The target is a bacterial DUF2442 domain-containing protein.

Target sequence: MLLDVVKVTPSEHRWLVLDFENGEKRCFDMRPLLDQKPWDRIKSATLFERVFIENGTVAWPGNIDIAPETLYDLSVPVPS

Starting nanobody, numbered sequentially along the chain: QLQLVESGGGLVQAGGSLRLSCTASGFTFTMGWFRQGPGKEREFVASIFWFSADENYADSVKGRFTISRDNAKNTLYLQMNSLKSEDTAVYYCAASSEPIIKGPGSPESYDYWGKGTRVTVSS

Structure prediction before any mutation:
Amino acid sequence: MLLDVVKVTPSEHRWLVLDFENGEKRCFDMRPLLDQKPWDRIKSATLFERVFIENGTVAWPGNIDIAPETLYDLSVPVPS
Amino acid sequence: QLQLVESGGGLVQAGGSLRLSCTASGFTFTMGWFRQGPGKEREFVASIFWFSADENYADSVKGRFTISRDNAKNTLYLQMNSLKSEDTAVYYCAASSEPIIKGPGSPESYDYWGKGTRVTVSS
Repeated sequence: MLLDVVKVTPSEHRWLVLDFENGEKRCFDMRPLLDQKPWDRIKSATLFERVFIENGTVAWPGNIDIAPETLYDLSVPVPS
Repeated sequence: QLQLVESGGGLVQAGGSLRLSCTASGFTFTMGWFRQGPGKEREFVASIFWFSADENYADSVKGRFTISRDNAKNTLYLQMNSLKSEDTAVYYCAASSEPIIKGPGSPESYDYWGKGTRVTVSS
């Protein structure tokens, strides 16, 4: 069962703070992806910070997104 | 409300060392140290991010100061070596309960502050 991302907050060092629909909060390191297509198009701080939620996952302008299962599986939990 | 309690300040001779500690009462994203010398504005010293060991230092302290944190104890440390008279200041622990976007060197990025611990470096 896929968990939707319901909130994304960009953070320092190109990390994303993610709130999932089940109430989990997790943190994801985008830096390994920023040298790969298509995420190389959002390397700049200005573009990276324009992240938003679309269709239950993280997206950027230009039809750039990332699969919610990737976000969940490769993120680390934030202590509550 | 998150509380930050600093300790470890004191009087030390130039060239000496001190270790500052700051215990947080709960989770924080970024923690940092700022300092304020007599008649000066509060200035950034160092910061550390919770999820990775990403550290930031002011140029004036690079190579002499080391920031670290023990996430299990919610405790931040600042190891200060090779102290100089210009390091004399009240040192403040700062923490953000929210992700920092604009950078860790700005005091406005931090929403919780300790009362400070005084460091005096005598020549």

All structures and outcomes here are computed predictions, and none has been confirmed by experiment.

The first design makes the swap S52→W in the nanobody's second binding loop. The starting complex is too uncertain to show what the serine touches. The design ranks worse, and the start remains the incumbent. The variant's placement is also uncertain, so contacts cannot explain the result.

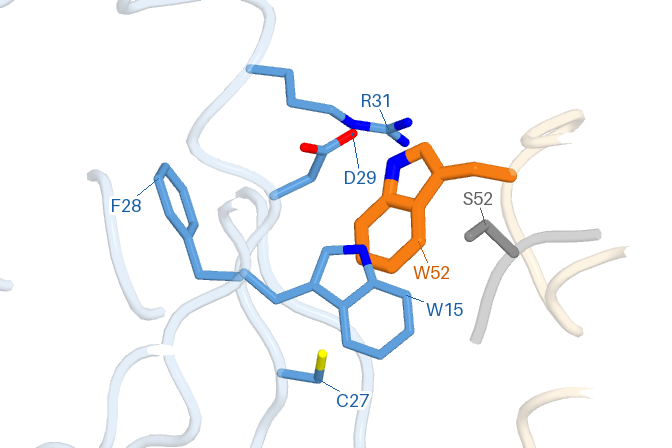
S52→W near target W15, C27 and R31, with the old side chain gray, the new one orange and target residues blue. Only one of the repeated predictions is pictured each time, with dashes for its possible hydrogen bonds; a bond that most other predictions lack is treated as absent in the text.

D54→L + I100→H removes a charge from the second loop and puts a polar ring in the third, at positions with no known partners. Predicted binding is reduced, and the pair is dropped. With the complex still unsettled, neither swap can be singled out.

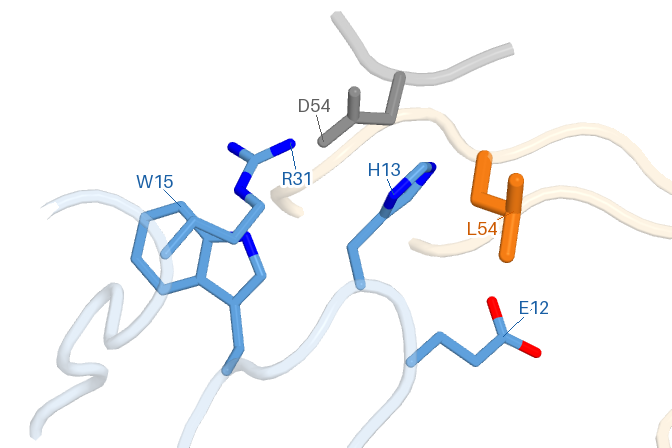
D54→L beside target E12, H13, W15 and R31.

In W50→M + N56→Y, the second loop and its flank lose one aromatic side chain and gain another. Neither old residue has contacts that can be trusted. The design ranks worse than the incumbent and offers no reliable geometry to say why.

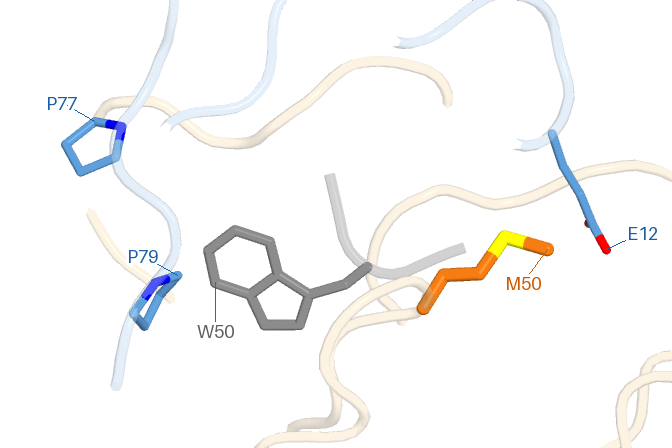
W50→M with target E12, P77 and P79.

S52→G + A53→G strips the side chains from adjacent second-loop residues, whose partners are likewise unknown. The pair is predicted to improve binding, and this design becomes the incumbent. The nanobody now takes a definite position, although neither glycine keeps in touch with the target. Glycine allows unusual backbone angles, so the loop may turn more easily and present its neighboring side chains better.

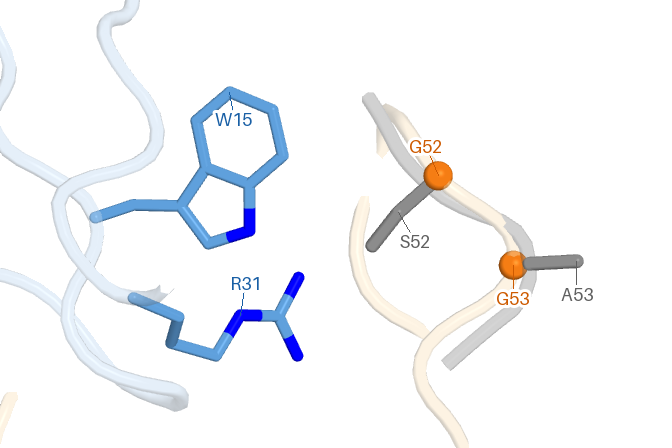
S52→G + A53→G near target W15 and R31.

I101→D replaces a third-loop isoleucine that rests against target P10, S11 and E49. Predicted binding is greatly reduced, so the isoleucine stays. The variant can no longer be placed reliably. A plausible cause is the added negative charge, which is costly to shield from water and would lie near the target's acidic E12 and E49.

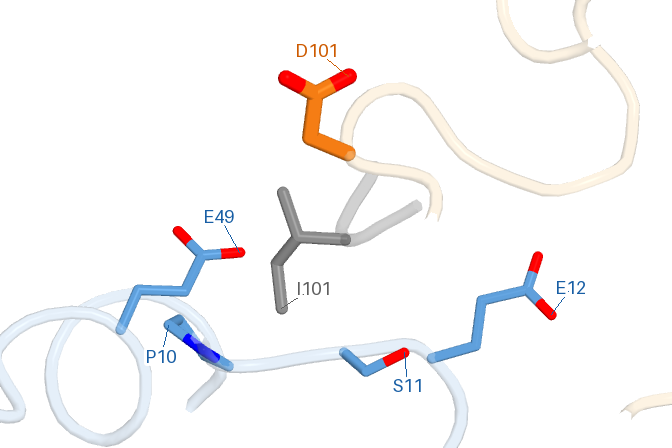
I101→D among target P10, S11, E12 and E49.

F51→L + I101→S changes that same isoleucine along with a second-loop phenylalanine lying against target W15 and V76. Predicted binding is essentially unchanged, and the incumbent stands. Leucine keeps both hydrophobic partners, serine makes no lasting contact, and binder I100 loses its backbone hydrogen bond to target E12. Unless the swaps offset each other, neither the ring at 51 nor the bulk at 101 seems essential.

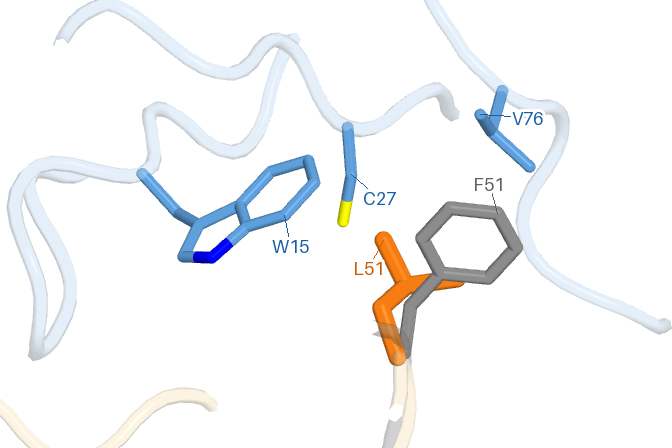
F51→L against target W15, C27 and V76.

F51→P puts proline in place of the phenylalanine that meets target W15 and V76. This design ranks better and is carried forward. Proline retains those partners and adds target C27. Binder F49 gains contact with target H13 and binder I100 with target E12, while binder F29 leaves target V17 and binder I101 leaves target S11. The compact ring probably fits the hydrophobic patch while steadying the turn next to the glycines.

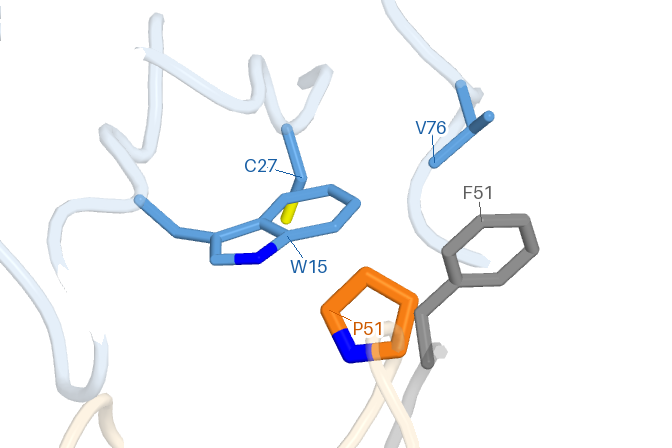
F51→P against target W15, C27 and V76.

T30→S + P104→E alters a first-loop threonine that hydrogen-bonds to target E12 and a third-loop proline that only grazes it. Predicted binding is improved, and both swaps enter the incumbent. S30 has no persistent partner, but E104 hydrogen-bonds to target H13 despite lying near the like charge of E12. The backbone bond with E12 passes from binder I100 to I101, and binder P99 shifts from target V17 to V78. The new bond and the shifted loop may outweigh the repulsion, though the swaps are not tested apart.

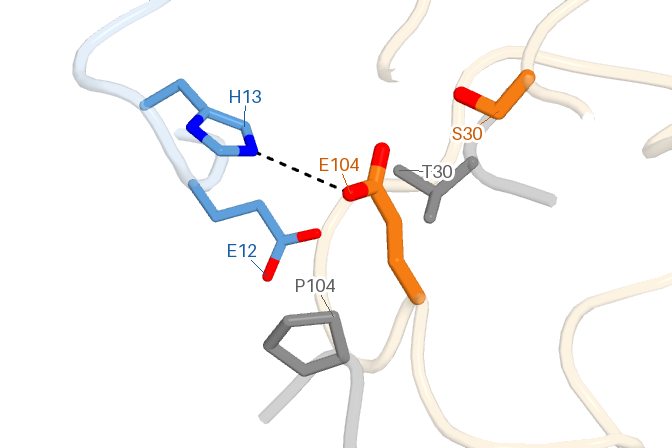
P104→E + T30→S with target E12 and H13.

F49→I + I101→D exchanges a ring that lies on target H13 and W15, together with the isoleucine now touching target T9, S11 and V17 and pairing with the E12 backbone. The design ranks far worse and is set aside. It has no dependable placement. Aspartate at 101 was already harmful alone, so the result says little about isoleucine at 49.

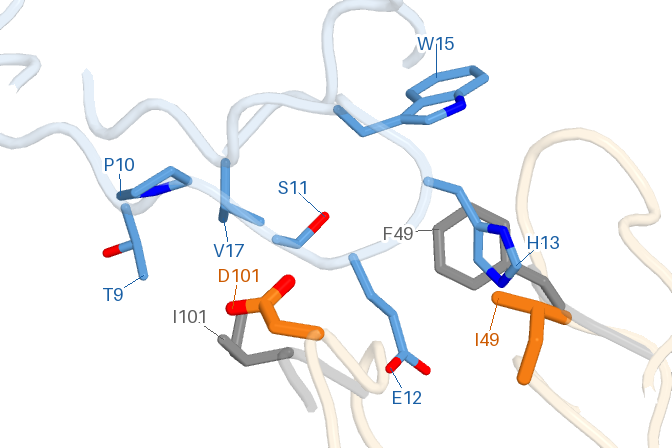
I101→D + F49→I laid onto the earlier pose, with target S11, E12, H13 and W15.

F29→V + P99→W shrinks a first-loop residue touching target V78 and P79 and enlarges a third-loop residue that also meets V78. The pair is predicted to impair binding severely and is not kept. No clear arrangement emerges. Valine may fall short of this nonpolar surface, or tryptophan may crowd it while giving up proline's restraint on the backbone.

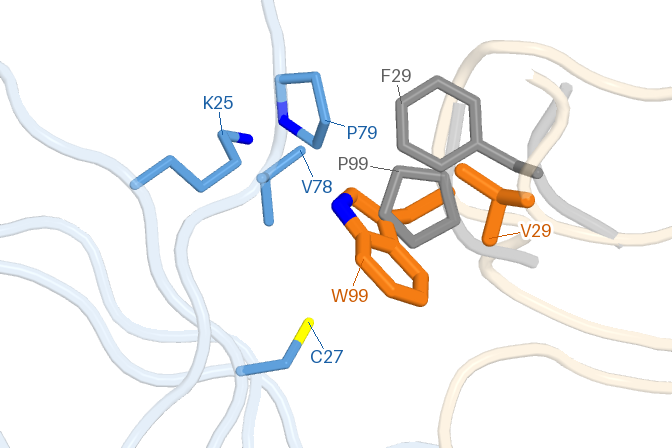
P99→W + F29→V superimposed on the earlier pose, near target C27, V78 and P79.

F49→R + I100→L puts a charge where phenylalanine meets target H13 and W15, and reshapes a side chain that just brushes target S11 and E12. Predicted binding is sharply reduced, leaving the incumbent in place. The new contacts cannot be read. Arginine is the likelier cause, since a flexible, charged chain is a poor stand-in for a phenyl ring, but leucine may contribute.

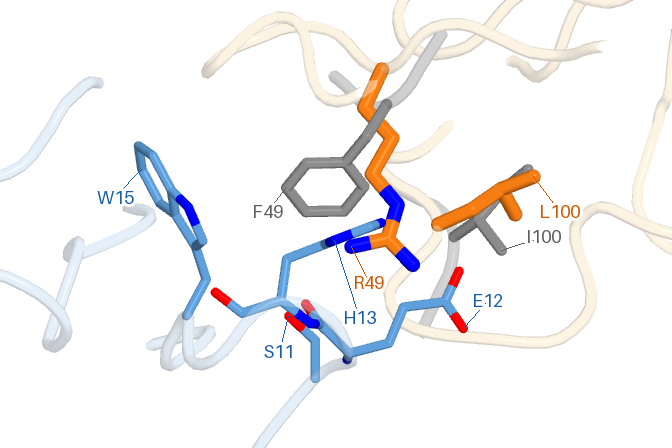
F49→R + I100→L laid onto the earlier pose, beside target S11, E12, H13 and W15.

S30→T + I101→S restores threonine at a position now without a partner and removes the hydrophobic side chain touching target T9, S11 and V17. The pair is predicted to boost binding, making this the new incumbent. T30 forms no stable contact, S101 preserves the backbone hydrogen bond with target E12, and binder P99 gains target C27. Position 101 appears to work mainly through its backbone, and a smaller residue may let the loop settle, although the credit cannot be divided.

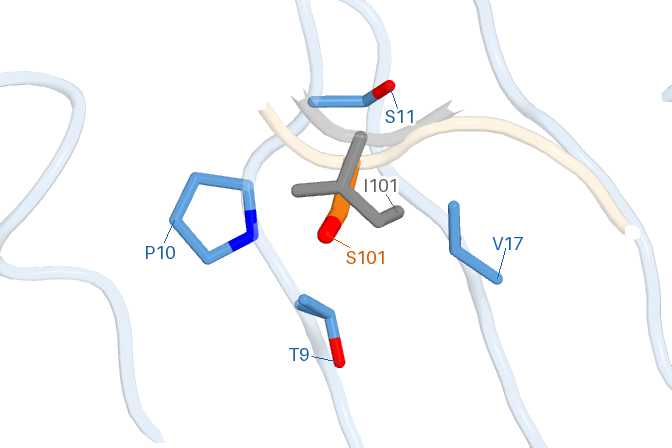
I101→S beside target T9, P10, S11 and V17.

K102→F + E104→P replaces a third-loop lysine that skims target E12 and the glutamate that leans on E12 and bonds to target H13. This design ranks far worse and is discarded. Phenylalanine finds no regular partner, and proline only grazes E12, with no bond to H13. Binder P99 loses target C27 and V78, and binder F29 loses target P79. Gains elsewhere, including a bond from binder T30 to E12, apparently do not compensate. Both designs that alter 104 thus favor glutamate, perhaps as an anchor for the loop, though neither isolates it.

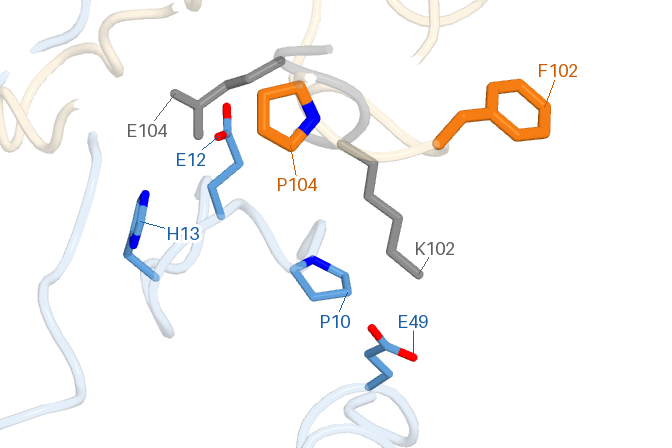
E104→P + K102→F with target P10, E12, H13 and E49.

F49→T + W50→V substitutes small branched residues for neighboring aromatics. The phenylalanine touches target E12, H13 and W15, and the tryptophan covers target V76, V78 and P79. The swaps are predicted to diminish binding greatly, so both rings stay. The nanobody loses its defined position, probably because such short side chains cannot span these surfaces.

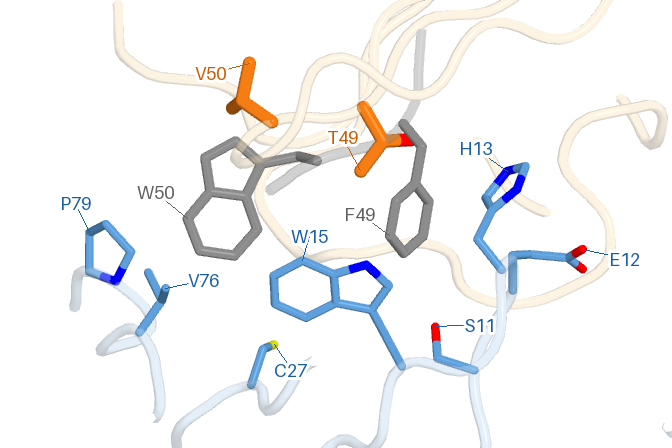
W50→V + F49→T overlaid on the earlier pose, with target H13, W15, V76 and P79.

F49→L + P99→A keeps both positions nonpolar while removing the phenyl ring from target E12, H13 and W15 and the proline from target C27 and V78. Predicted binding is much reduced, and the incumbent holds. The complex is too uncertain to inspect, but hydrophobic character alone seems insufficient: the flat face at 49, the rigidity at 99, or both may matter.

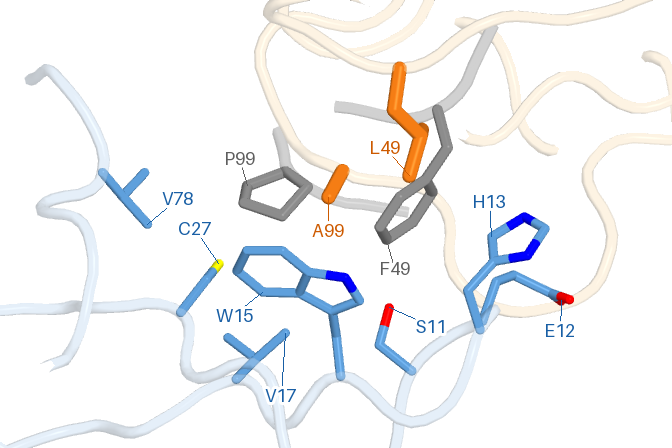
F49→L + P99→A laid onto the earlier pose, near target H13, W15, C27 and V78.

G52→M + S101→D adds a long side chain where glycine lightly touches target W15, and a charge where serine pairs with the backbone of target E12. The design ranks far worse and goes no further. It lacks a credible placement, like the earlier designs with D101. Charge repulsion is again a reasonable inference, and methionine may also hinder the second loop's turn.

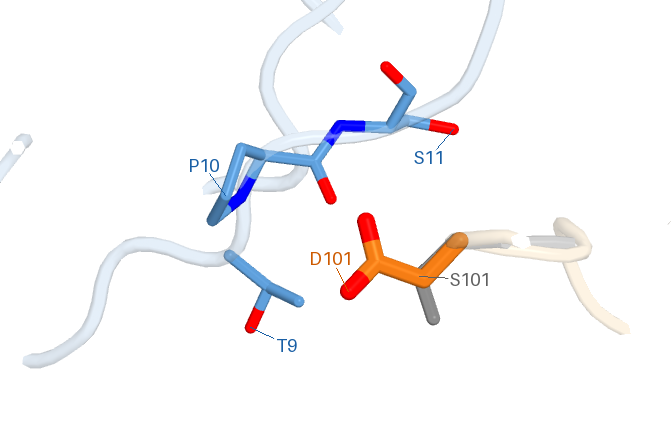
S101→D superimposed on the earlier pose, beside target T9, P10 and S11.

P51→I + K102→Y changes the proline seated on target W15 and C27 and the lysine at the edge of target E12. The pair is predicted to impair binding strongly and is left behind. Isoleucine meets target W15 and V76 but misses C27, as phenylalanine and leucine did, while tyrosine scarcely reaches target E49. Binder F49 loses target H13, binder P99 loses C27, and binder F29 moves from target P79 to V17. Proline may help align the wider interface, although an aromatic residue at 102 could also disturb it.

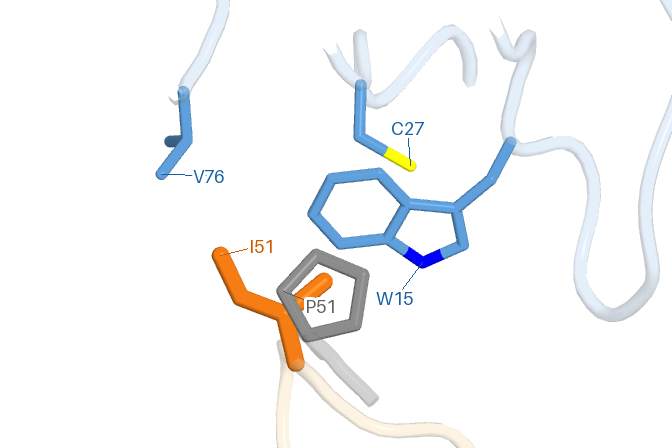
P51→I against target W15, C27 and V76.

F49→Y + D54→P adds a hydroxyl to the ring on target E12, H13 and W15, and replaces an aspartate that touches H13 and forms a salt bridge with target R31. Predicted binding is greatly reduced, and neither swap is retained. No trustworthy contacts remain. Proline cannot make the salt bridge and may distort the loop, so the hydroxyl is not necessarily at fault.

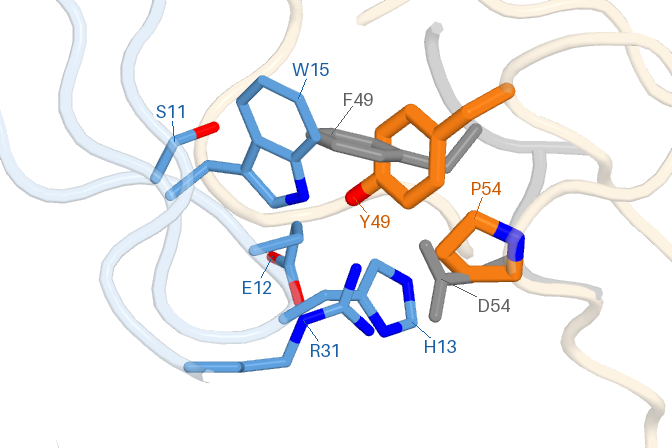
F49→Y + D54→P overlaid on the earlier pose, with target H13, W15 and R31.

F49→W + E98→F enlarges that same ring and replaces a third-loop glutamate in faint contact with target K25. This design ranks far worse than the incumbent, and its position on the target is unresolved. Tryptophan may be too large for the site, or the loss of a negative charge near K25 may matter more than the faint contact suggests.

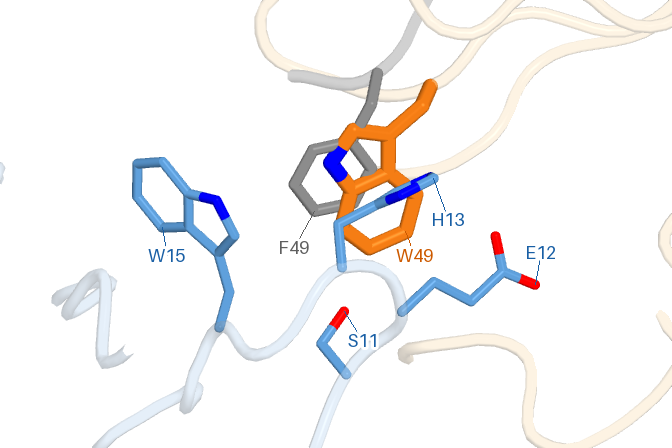
F49→W laid onto the earlier pose, beside target S11, E12, H13 and W15.

The best design overall is the incumbent established by S30→T + I101→S. It differs from the start by F51→P + S52→G + A53→G + I101→S + P104→E and ranks far better, with an interface predicted at moderate confidence.

Final sequence: QLQLVESGGGLVQAGGSLRLSCTASGFTFTMGWFRQGPGKEREFVASIFWPGGDENYADSVKGRFTISRDNAKNTLYLQMNSLKSEDTAVYYCAASSEPISKGEGSPESYDYWGKGTRVTVSS

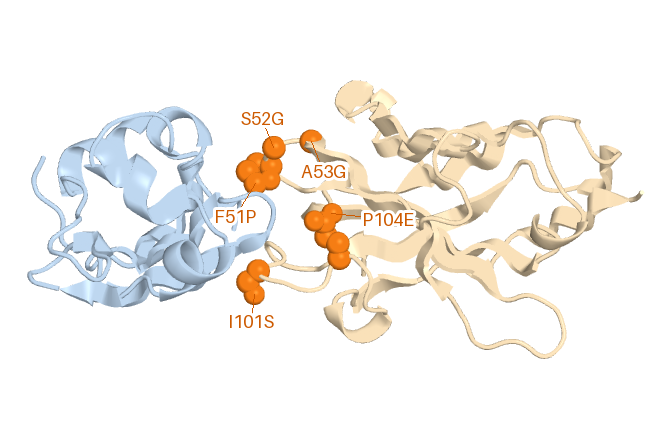
The final complex, with the target pale blue, the binder pale orange and side chains that differ from the start as orange spheres.

The predictions favor a binder that covers the target's nonpolar surface with rings. Binder F49 lies against target E12, H13 and W15, while binder F27, F29 and W50 share the patch formed by target V76, V78 and P79. Proline suits binder position 51, against target W15 and C27, and is followed by glycines at 52 and 53 that probably shape the turn. Binder P99 spans target C27 and V78.

On the polar side, the favored design pairs binder D54 with target R31 and binder E104 with target H13. Binder I100, S101 and G103 use their backbones to hydrogen-bond with target S11 or E12, so a small neutral side chain is enough at 101.

The clearest thing to avoid is aspartate at 101. The predictions also disfavor bulky residues at 52, aromatics at 102, and replacement of binder F29, F49, W50, D54, P99 or E104. Most of those warnings come from paired swaps, so they are less certain for any single position.